# Editing a nanobody against a Mycobacteroides RidA family protein

The target is a RidA family protein from Mycobacteroides: MRPITNDQAPEPFGAYSPAVRIGNLVQVSGQIGFDRATAGFAAGDAYRQTVQALNNVRTLLQEADLDLADLLMLRVYAAAAEDFPAINEAFQDVLVEPYPARTTLFGGLPAGVLVEIDGLAVAADV

The starting nanobody, numbered sequentially rather than by an antibody scheme: EVQLVESGGGVVQPGGSLRLSCVASRIIFSKNYMAWYRQTPGNQRDWLATITSRGFTLYADSVKGRFTVSRDNAKNTVYLQMNSLRPEDTALYYCRDKSDDYWGQGTLVTVSS

Predicted starting complex, target first:
């Protein structure tokens, strides 16, 4: 199992890797709407946080020579159901069909965090 | 200054209908997602419906099938069509700009015979 890091992605807080690879599987740890280039969160709304979280996932996948198109599964943690339409709209704007599988849960996020996304990607067979 | 102004509240009999409007000023309405809430005295505001800039919607279970949210971006307006009204729908109704976190002042809906 090989850890994956990128100096453009947010630094991890705690005992976990930002992403890990074993064989053709890459698991990206939960990403929130933090933008390291601005030293803060992106915008305060759920749409903007989702776009930034997906870009953070993309950055880590690209370190493993993958991209968002290689996602098999996304797990989405949303603070409240009222933001889900905006989160889904951001997914349509950033992802390309066919979309990965997805599970969405509501609740359990820190104050100010409206969305967190983890992802499993699979390298295509040659 | 950003303003959200709700209108269309009033008194209606059970089973009746009302259409609420929320007119936005001084925001880029066509890019913002909007939501409706209601509040009874002594309680928190309850979320009812969300509509995105492109028209994606989601409803709370308590109003699904009876209420419809819509928007007209040319008029900077979001609507809440309320059908089959019940006495428990009596509340102060608010619109909210969820993108920039602004609230309207509310419009009162009373459902009584």
């Amino acid at each position: 199992m090989r850890p994956i890091t990128n100096d453009q992605a947010p630094e991890p807080f705690g005992a976990y890797s930002p992403a890990v690879r074993i064989g053709n599987l890459v698991q990206v740890s939960g990403q929130i709407g933090f933008d390291r280039a601005t030293a803060g969160f992106a915008a305060g709304d759920a749409y903007r946080q989702t776009v930034q979280a997906l870009n953070n996932v993309r950055t880590l996948l690209q370190e493993a020579d993958l991209d968002l198109a290689d996602l098999l599964m996304l797990r989405v943690y949303a603070a409240a159901a009222e933001d889900f339409p905006a989160i889904n709209e951001a997914f349509q704007d950033v992802l390309v069909e066919p979309y990965p599988a997805r599970t969405t849960l509501f609740g359990g996020l820190p104050a100010g965090v409206l969305v967190e996304i983890d992802g499993l990607a699979v390298a295509a067979d040659v | 200054e950003v303003q959200l102004v709700e209108s269309g509240g009033g008194v209606v009999q059970p089973g009746g209908s009302l259409r609420l409007s929320c007119v936005a000023s001084r925001i880029i309405f066509s890019k913002n997602y909007m939501a409706w809430y209601r509040q009874t005295p002594g309680n928190q505001r309850d979320w009812l419906a969300t509509i995105t800039s492109r028209g994606f919607t989601l409803y709370a279970d308590s109003v699904k099938g009876r209420f419809t949210v819509s928007r007209d971006n040319a008029k900077n307006t979001v609507y809440l069509q309320m059908n089959s009204l019940r006495p428990e729908d009596t509340a102060l109704y608010y619109c909210r700009d969820k993108s920039d976190d602004y609230w309207g002042q509310g419009t009162l809906v009373t459902v009584s015979s």

All structures and binding changes here are computed predictions, not measurements.

## Mutant 1

What happens on changing the binder's arginine 54 to asparagine and serine 99 to tyrosine?

Predicted affinity rises, making this the running best. In CDR2, Asn54 trades salt bridges with target Glu89 and Asp93 for a hydrogen bond to Gln92, while binder Lys31 picks up Asp93. In CDR3, Tyr99 lies against target Asp45 and Arg48 and hydrogen-bonds to the latter. Either edit could be responsible.

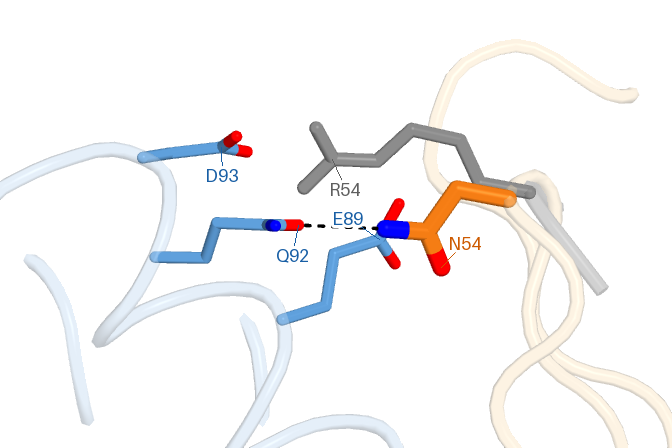
Arginine 54 to asparagine, with the old side chain gray, the new one orange, and target Glu89, Gln92 and Asp93 blue. Dashes in these pictures mark polar contacts in a single prediction; the discussion ignores those that don't recur across predictions.

## Mutant 2

How does the binder fare with tyrosine 33 to tryptophan and phenylalanine 56 to glutamine?

Predicted affinity falls sharply, and no reliable complex emerges. In CDR1, Tyr33 normally hydrogen-bonds to target Asp83 and the Ala46 backbone, while Phe56 in CDR2 covers target Pro85, Asn88, Glu89 and Gln92. Tryptophan lacks the hydroxyl, and polar glutamine may cover that helix poorly.

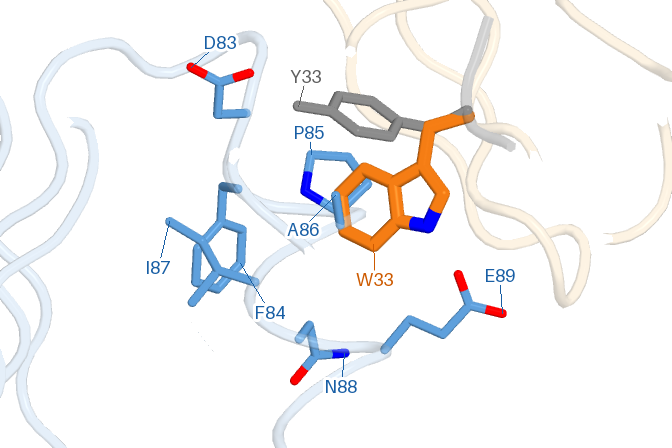
Tyrosine 33 to tryptophan, overlaid on the earlier pose beside target Asp83 through Glu89.

## Mutant 3

What about leucine 58 to phenylalanine with tyrosine 99 to phenylalanine?

Predicted affinity holds about steady, and neither edit is kept. Phe58 in CDR2 meets target Ala81, Phe84 and Pro85, as leucine does. Phe99 loses the side-chain hydrogen bond to target Arg48 but reaches Tyr47, suggesting that this hydroxyl is dispensable.

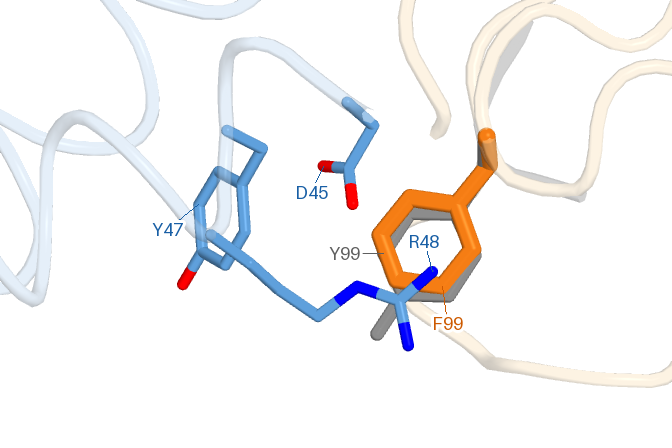
Tyrosine 99 to phenylalanine, with target Asp45, Tyr47 and Arg48.

## Mutant 4

What follows from tyrosine 33 to arginine and serine 53 to aspartate?

There is a large decrease in predicted affinity, and the binder's placement becomes uncertain. Ser53 in CDR2 hydrogen-bonds to target Glu89, which an aspartate would probably repel. Tyr33's ring and hydroxyl go too, so the blame cannot be divided.

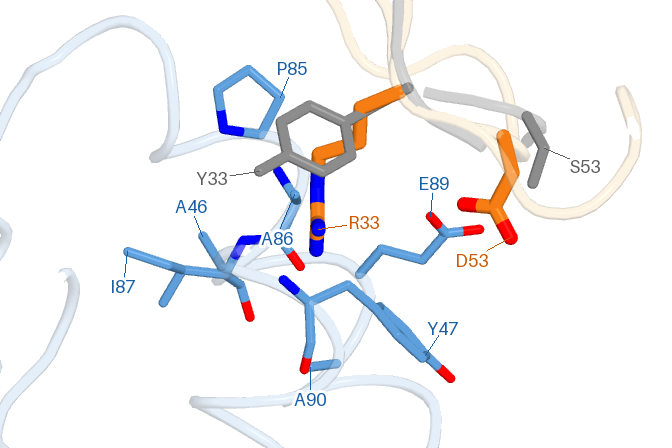
Tyrosine 33 to arginine and serine 53 to aspartate, overlaid on the earlier pose near target Ala46, Ala86 and Glu89.

## Mutant 5

What does threonine 52 to serine do?

It increases predicted affinity and joins the running best. This CDR2 residue still rests against target Pro85 and Glu89, while binder Ser53 adds a backbone hydrogen bond to Glu89 and binder Thr50 settles against target Glu82. Removing a methyl group may let the loop sit more snugly.

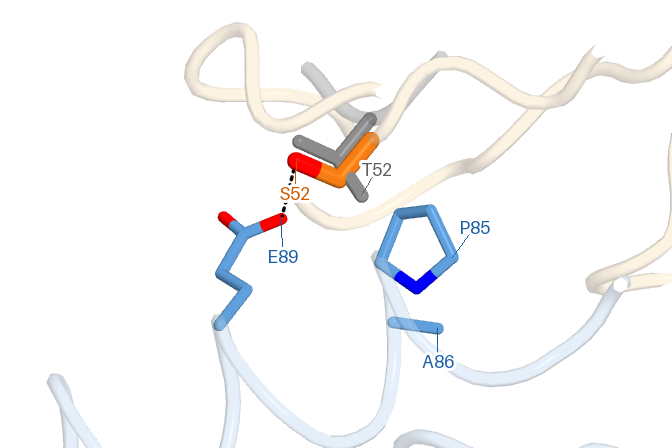
Threonine 52 to serine, with target Pro85, Ala86 and Glu89.

## Mutant 6

How do threonine 50 to leucine and arginine 96 to histidine compare with the running best?

Predicted affinity falls steeply, leaving no trustworthy pose. Both original residues engage target Glu82: Thr50 in CDR2 hydrogen-bonds to its backbone, and Arg96 in CDR3 pairs with its charge. Leucine's side chain cannot hydrogen-bond and histidine is mostly neutral, so either loss could matter.

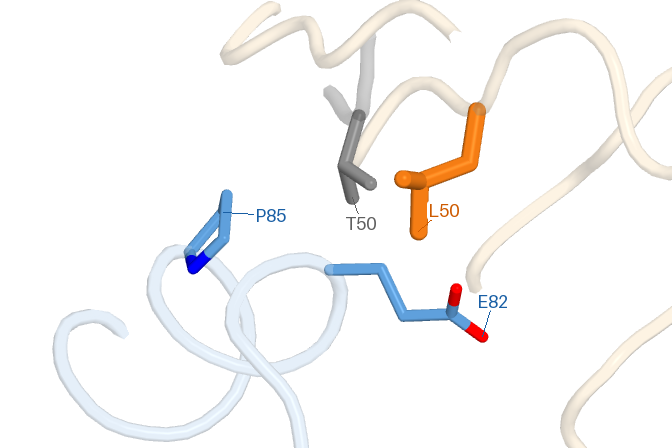
Threonine 50 to leucine, with target Glu82 and Pro85.

## Mutant 7

What comes of arginine 96 to proline and aspartate 100 to asparagine?

Predicted affinity decreases greatly, with no dependable binding arrangement. The edits remove the charges behind two CDR3 salt bridges, to target Glu82 and Arg48 respectively. Proline may also distort the base of the loop.

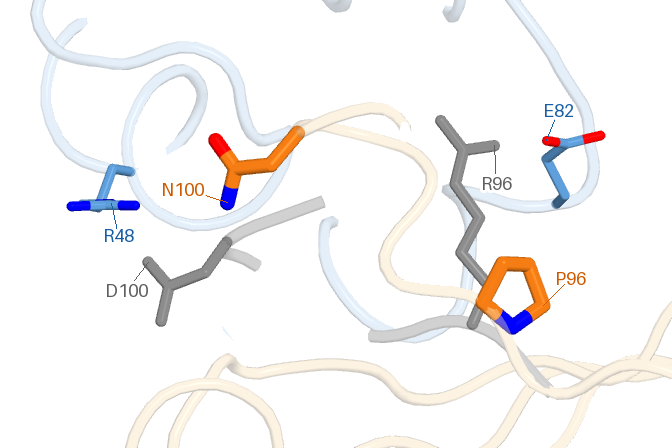
Arginine 96 to proline and aspartate 100 to asparagine, overlaid on the earlier pose with target Arg48 and Glu82.

## Mutant 8

What is the effect of threonine 57 to tryptophan?

Predicted affinity is essentially unchanged, so threonine stays. Either residue only grazes target Pro85, suggesting that extra bulk at this CDR2 position finds little to grip.

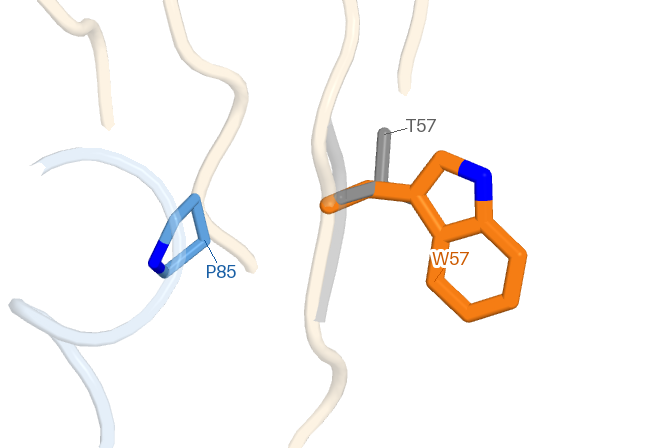
Threonine 57 to tryptophan, with target Pro85.

## Mutant 9

What about serine 52 to glutamate with arginine 96 to tyrosine?

A large fall in predicted affinity follows, and the complex cannot be modelled with confidence. Glutamate would put a longer, negative side chain near target Glu89, while tyrosine cannot replace the salt bridge to target Glu82. Both are plausible costs on an acidic surface.

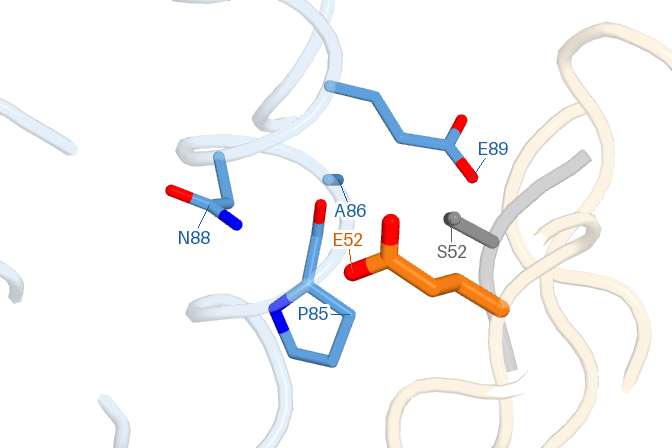
Serine 52 to glutamate, with target Pro85, Ala86, Asn88 and Glu89.

## Mutant 10

Where do phenylalanine 56 to arginine and tyrosine 99 to serine lead?

Predicted affinity decreases sharply, and no convincing pose remains. The binder gives up one ring lying along the target helix from Pro85 to Gln92, and another against target Asp45 and Arg48. This pair alone cannot show which matters more.

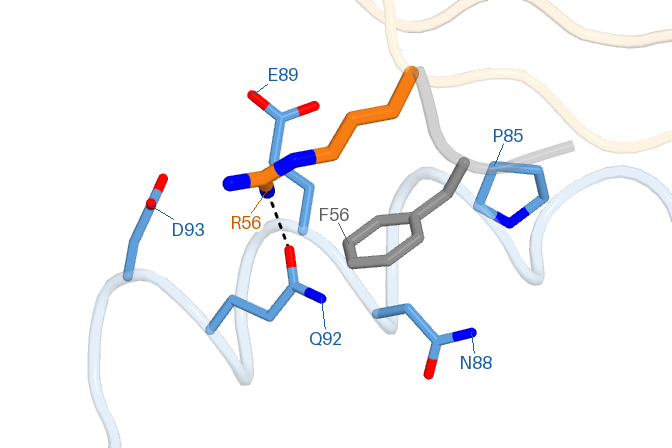
Phenylalanine 56 to arginine, with target Pro85, Asn88, Glu89, Gln92 and Asp93.

## Mutant 11

What happens with tyrosine 33 to valine and lysine 98 to tyrosine?

Predicted affinity falls far below the running best, with the binding geometry unresolved. Lys98 in CDR3 ordinarily forms salt bridges with target Glu82 and Asp83, and binder Tyr33 also bonds to Asp83. Replacing both probably leaves these acids short of partners.

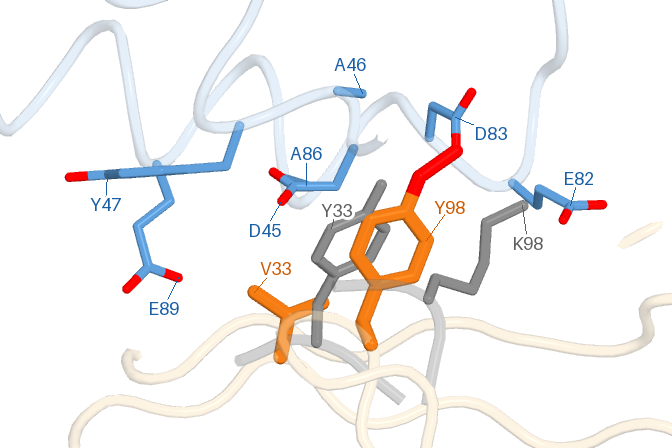
Tyrosine 33 to valine and lysine 98 to tyrosine, near target Ala46, Glu82, Asp83 and Ala86.

## Mutant 12

How does the binder respond to serine 52 to threonine and phenylalanine 56 to alanine?

Its predicted affinity decreases steeply. Ala56 hardly reaches target Pro85 and gives up Asn88, Glu89 and Gln92. Thr52 loses touch with target Glu89, and binder Ser53 loses its backbone bond to that residue. Reduced coverage of the helix is a likely cause, and both edits may contribute.

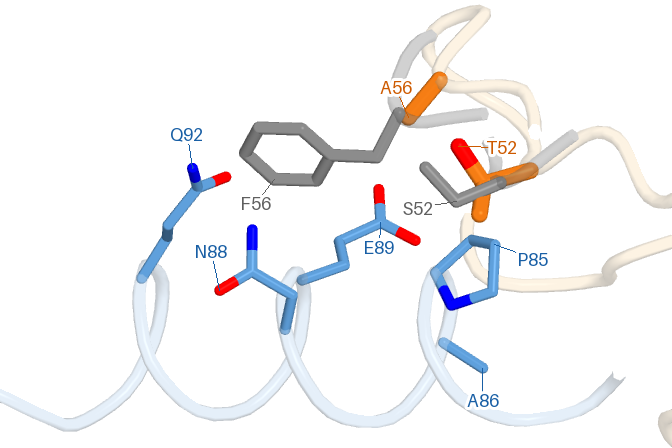
Serine 52 to threonine and phenylalanine 56 to alanine, near target Pro85, Glu89 and Gln92.

## Mutant 13

What do lysine 31 to arginine and leucine 58 to phenylalanine bring?

Predicted affinity barely moves, and the running best stands. In CDR1, Arg31 loses lysine's contact with target Tyr47 and its salt bridges to Glu89 and Asp93, while Phe58 additionally reaches target Phe106. These changes may offset each other, or each may matter little.

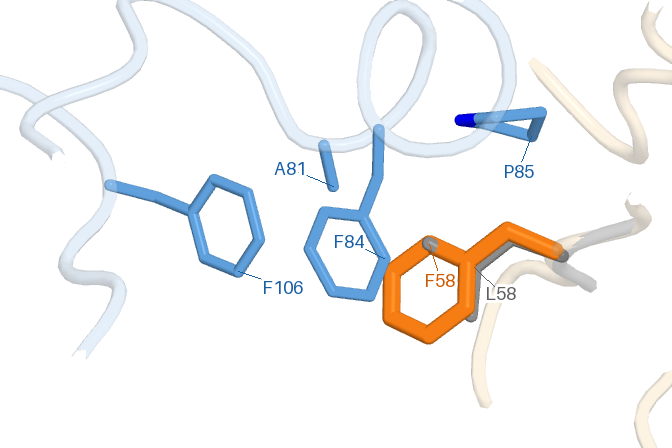
Leucine 58 to phenylalanine, with target Ala81, Phe84, Pro85 and Phe106.

## Mutant 14

What does tyrosine 33 to leucine do alone?

Predicted affinity falls heavily. Leu33 touches target Pro85 and Ala86 but cannot reproduce the hydrogen bonds to Asp83 and the Ala46 backbone. This isolated edit suggests that hydrophobic contact cannot replace tyrosine's reach and hydroxyl.

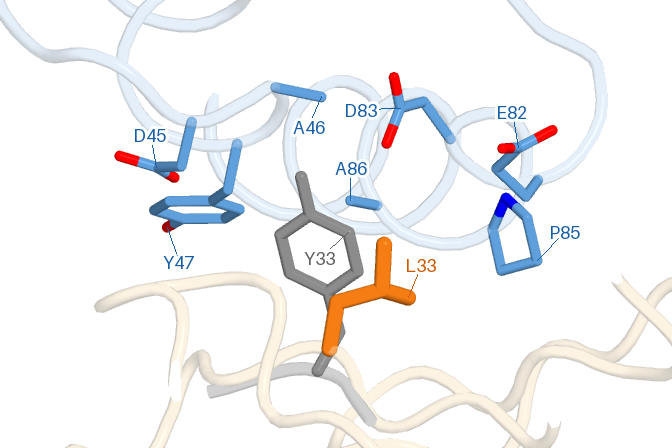
Tyrosine 33 to leucine, near target Ala46, Asp83, Pro85 and Ala86.

## Mutant 15

What about tyrosine 33 to histidine together with tyrosine 99 to histidine?

Predicted affinity decreases. His33 contacts target Tyr47 and Ala86 but makes neither of tyrosine's hydrogen bonds, probably because it is too short. His99 still engages target Arg48 but loses Asp45, so it may share the cost.

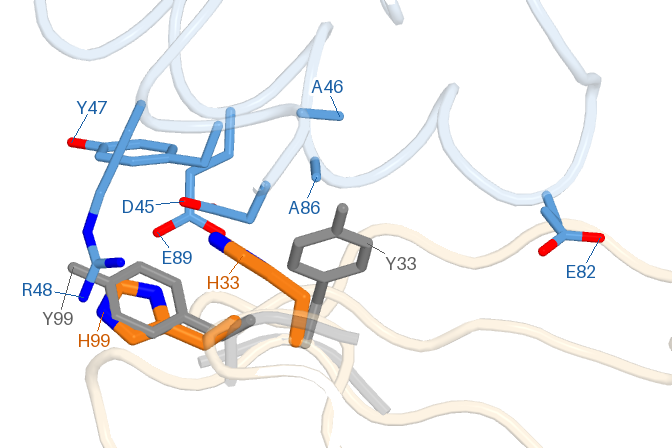
Tyrosines 33 and 99 to histidine, near target Asp45, Tyr47, Arg48 and Ala86.

## Mutant 16

How does phenylalanine 56 to leucine fare?

Predicted affinity stays roughly level, and the edit is not carried forward. Leu56 keeps target Pro85, Asn88 and Glu89 covered, losing only Gln92. A sizeable nonpolar side chain seems sufficient here, even without a ring.

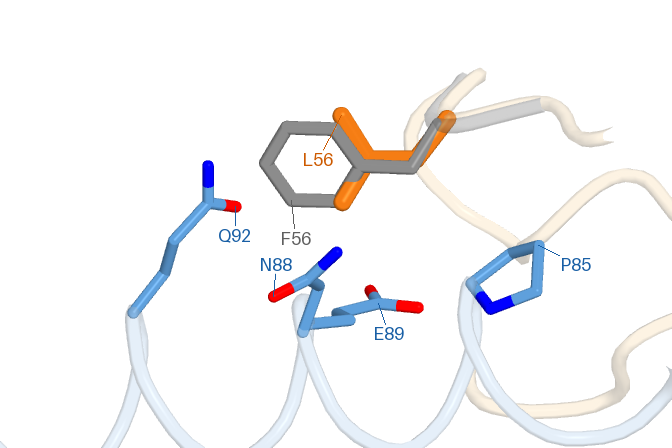
Phenylalanine 56 to leucine, with target Pro85, Asn88, Glu89 and Gln92.

## Mutant 17

What results from leucine 58 to serine and tyrosine 99 to serine?

Predicted affinity rises, and both edits enter the running best. Ser58 loses target Phe84 but stays against Pro85 and hydrogen-bonds to the Ala81 backbone. Ser99 only brushes target Asp45 and Arg48, while binder Phe29 now lies against target Tyr47 and Arg48.

The new bond or Phe29's contacts could explain the gain, though neither edit is isolated. Tolerance of Ser99 here points toward Arg56 as the main problem in mutant 10.

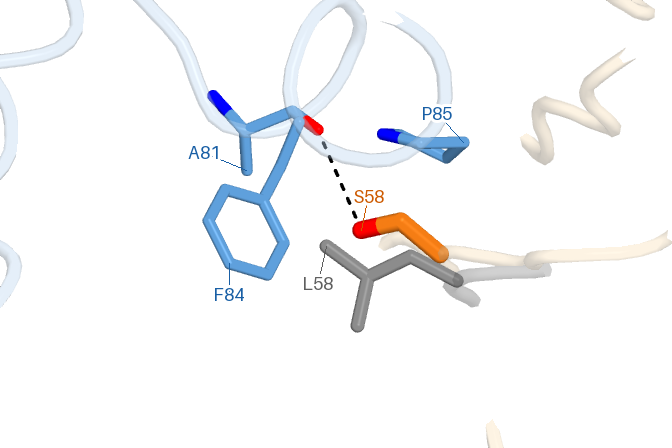
Leucine 58 to serine, with target Ala81, Phe84 and Pro85.

## Mutant 18

What happens with serine 52 to threonine and phenylalanine 56 to tyrosine?

Predicted affinity decreases sharply. Tyr56 keeps the ring's contacts and adds a hydrogen bond to target Gln92, and binder Arg96 regains a salt bridge to target Glu82 that the running best lacks. However, binder Phe29 and Lys31 lose target Tyr47, and Phe29 also loses Arg48. These mixed changes do not clearly explain so large a fall.

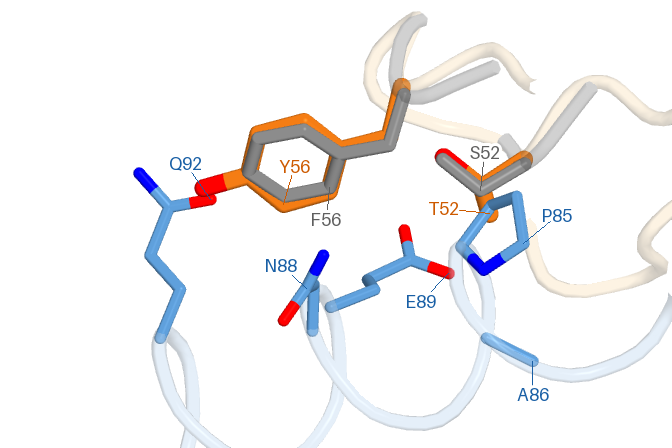
Serine 52 to threonine and phenylalanine 56 to tyrosine, near target Pro85, Glu89 and Gln92.

## Mutant 19

What does serine 52 to threonine do by itself?

Predicted affinity falls, so serine stays. Thr52 adds contact with target Ala86, but binder Ser53's backbone bond to target Glu89 and binder Thr50's packing against target Glu82 disappear. This mirrors mutant 5, supporting the idea that the methyl group hinders the loop's fit.

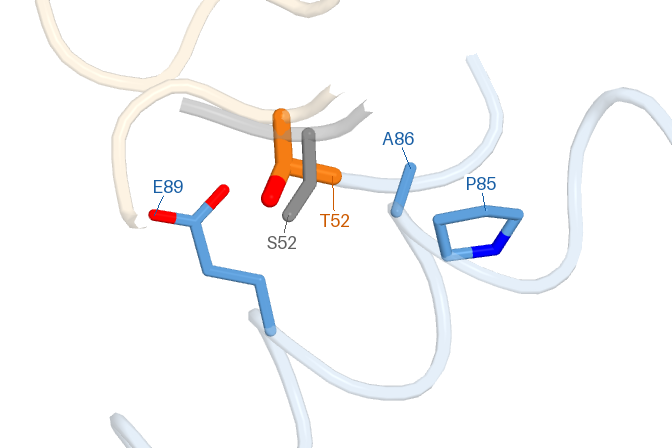
Serine 52 to threonine, with target Pro85, Ala86 and Glu89.

## Which design comes out best?

Mutant 17 does, with a large increase in predicted affinity over the start and a confidently modelled interface. It carries threonine 52 to serine, arginine 54 to asparagine and leucine 58 to serine, with position 99 back at its original serine.

Its sequence: EVQLVESGGGVVQPGGSLRLSCVASRIIFSKNYMAWYRQTPGNQRDWLATISSNGFTSYADSVKGRFTVSRDNAKNTVYLQMNSLRPEDTALYYCRDKSDDYWGQGTLVTVSS

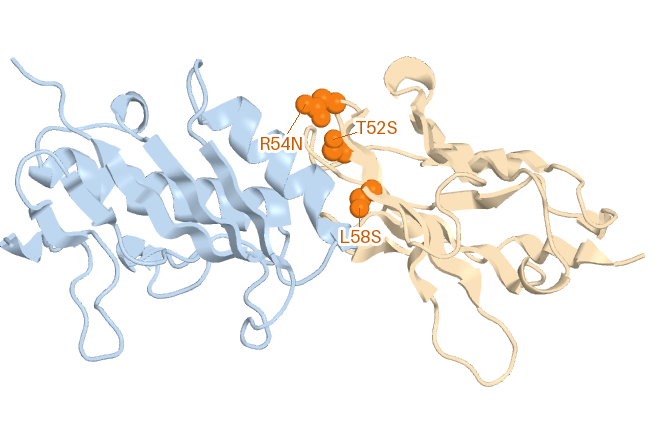
The final complex, with the target pale blue, the binder pale orange and side chains that differ from the start as orange spheres.

## What does this target want from a binder?

The predictions favor hydrogen-bond donors and a close fit along the target's acidic helix, from Ala81 to Asp93. On the binder, that means tyrosine at 33 to reach target Asp83 and Ala46, a small serine at 52, and phenylalanine or leucine at 56 to cover the helix. The small polar residues Asn54 and Ser58 are also favored, though each arrives alongside another edit.

The modelled interface also uses binder Tyr37, Trp47, Thr50 and positive Lys98 around target Glu82, binder Ser53 at target Glu89, and negative Asp100 opposite target Arg48. None is tested alone. Binder Arg96 is worth keeping too, since every pair that replaces it fares badly. Positions 31, 57 and 99 appear more forgiving.

The predictions argue against replacing Tyr33, enlarging Ser52, or putting a tiny or polar residue at 56. More tentatively, they discourage adding acids near target Glu89 or stripping CDR3 of its charges.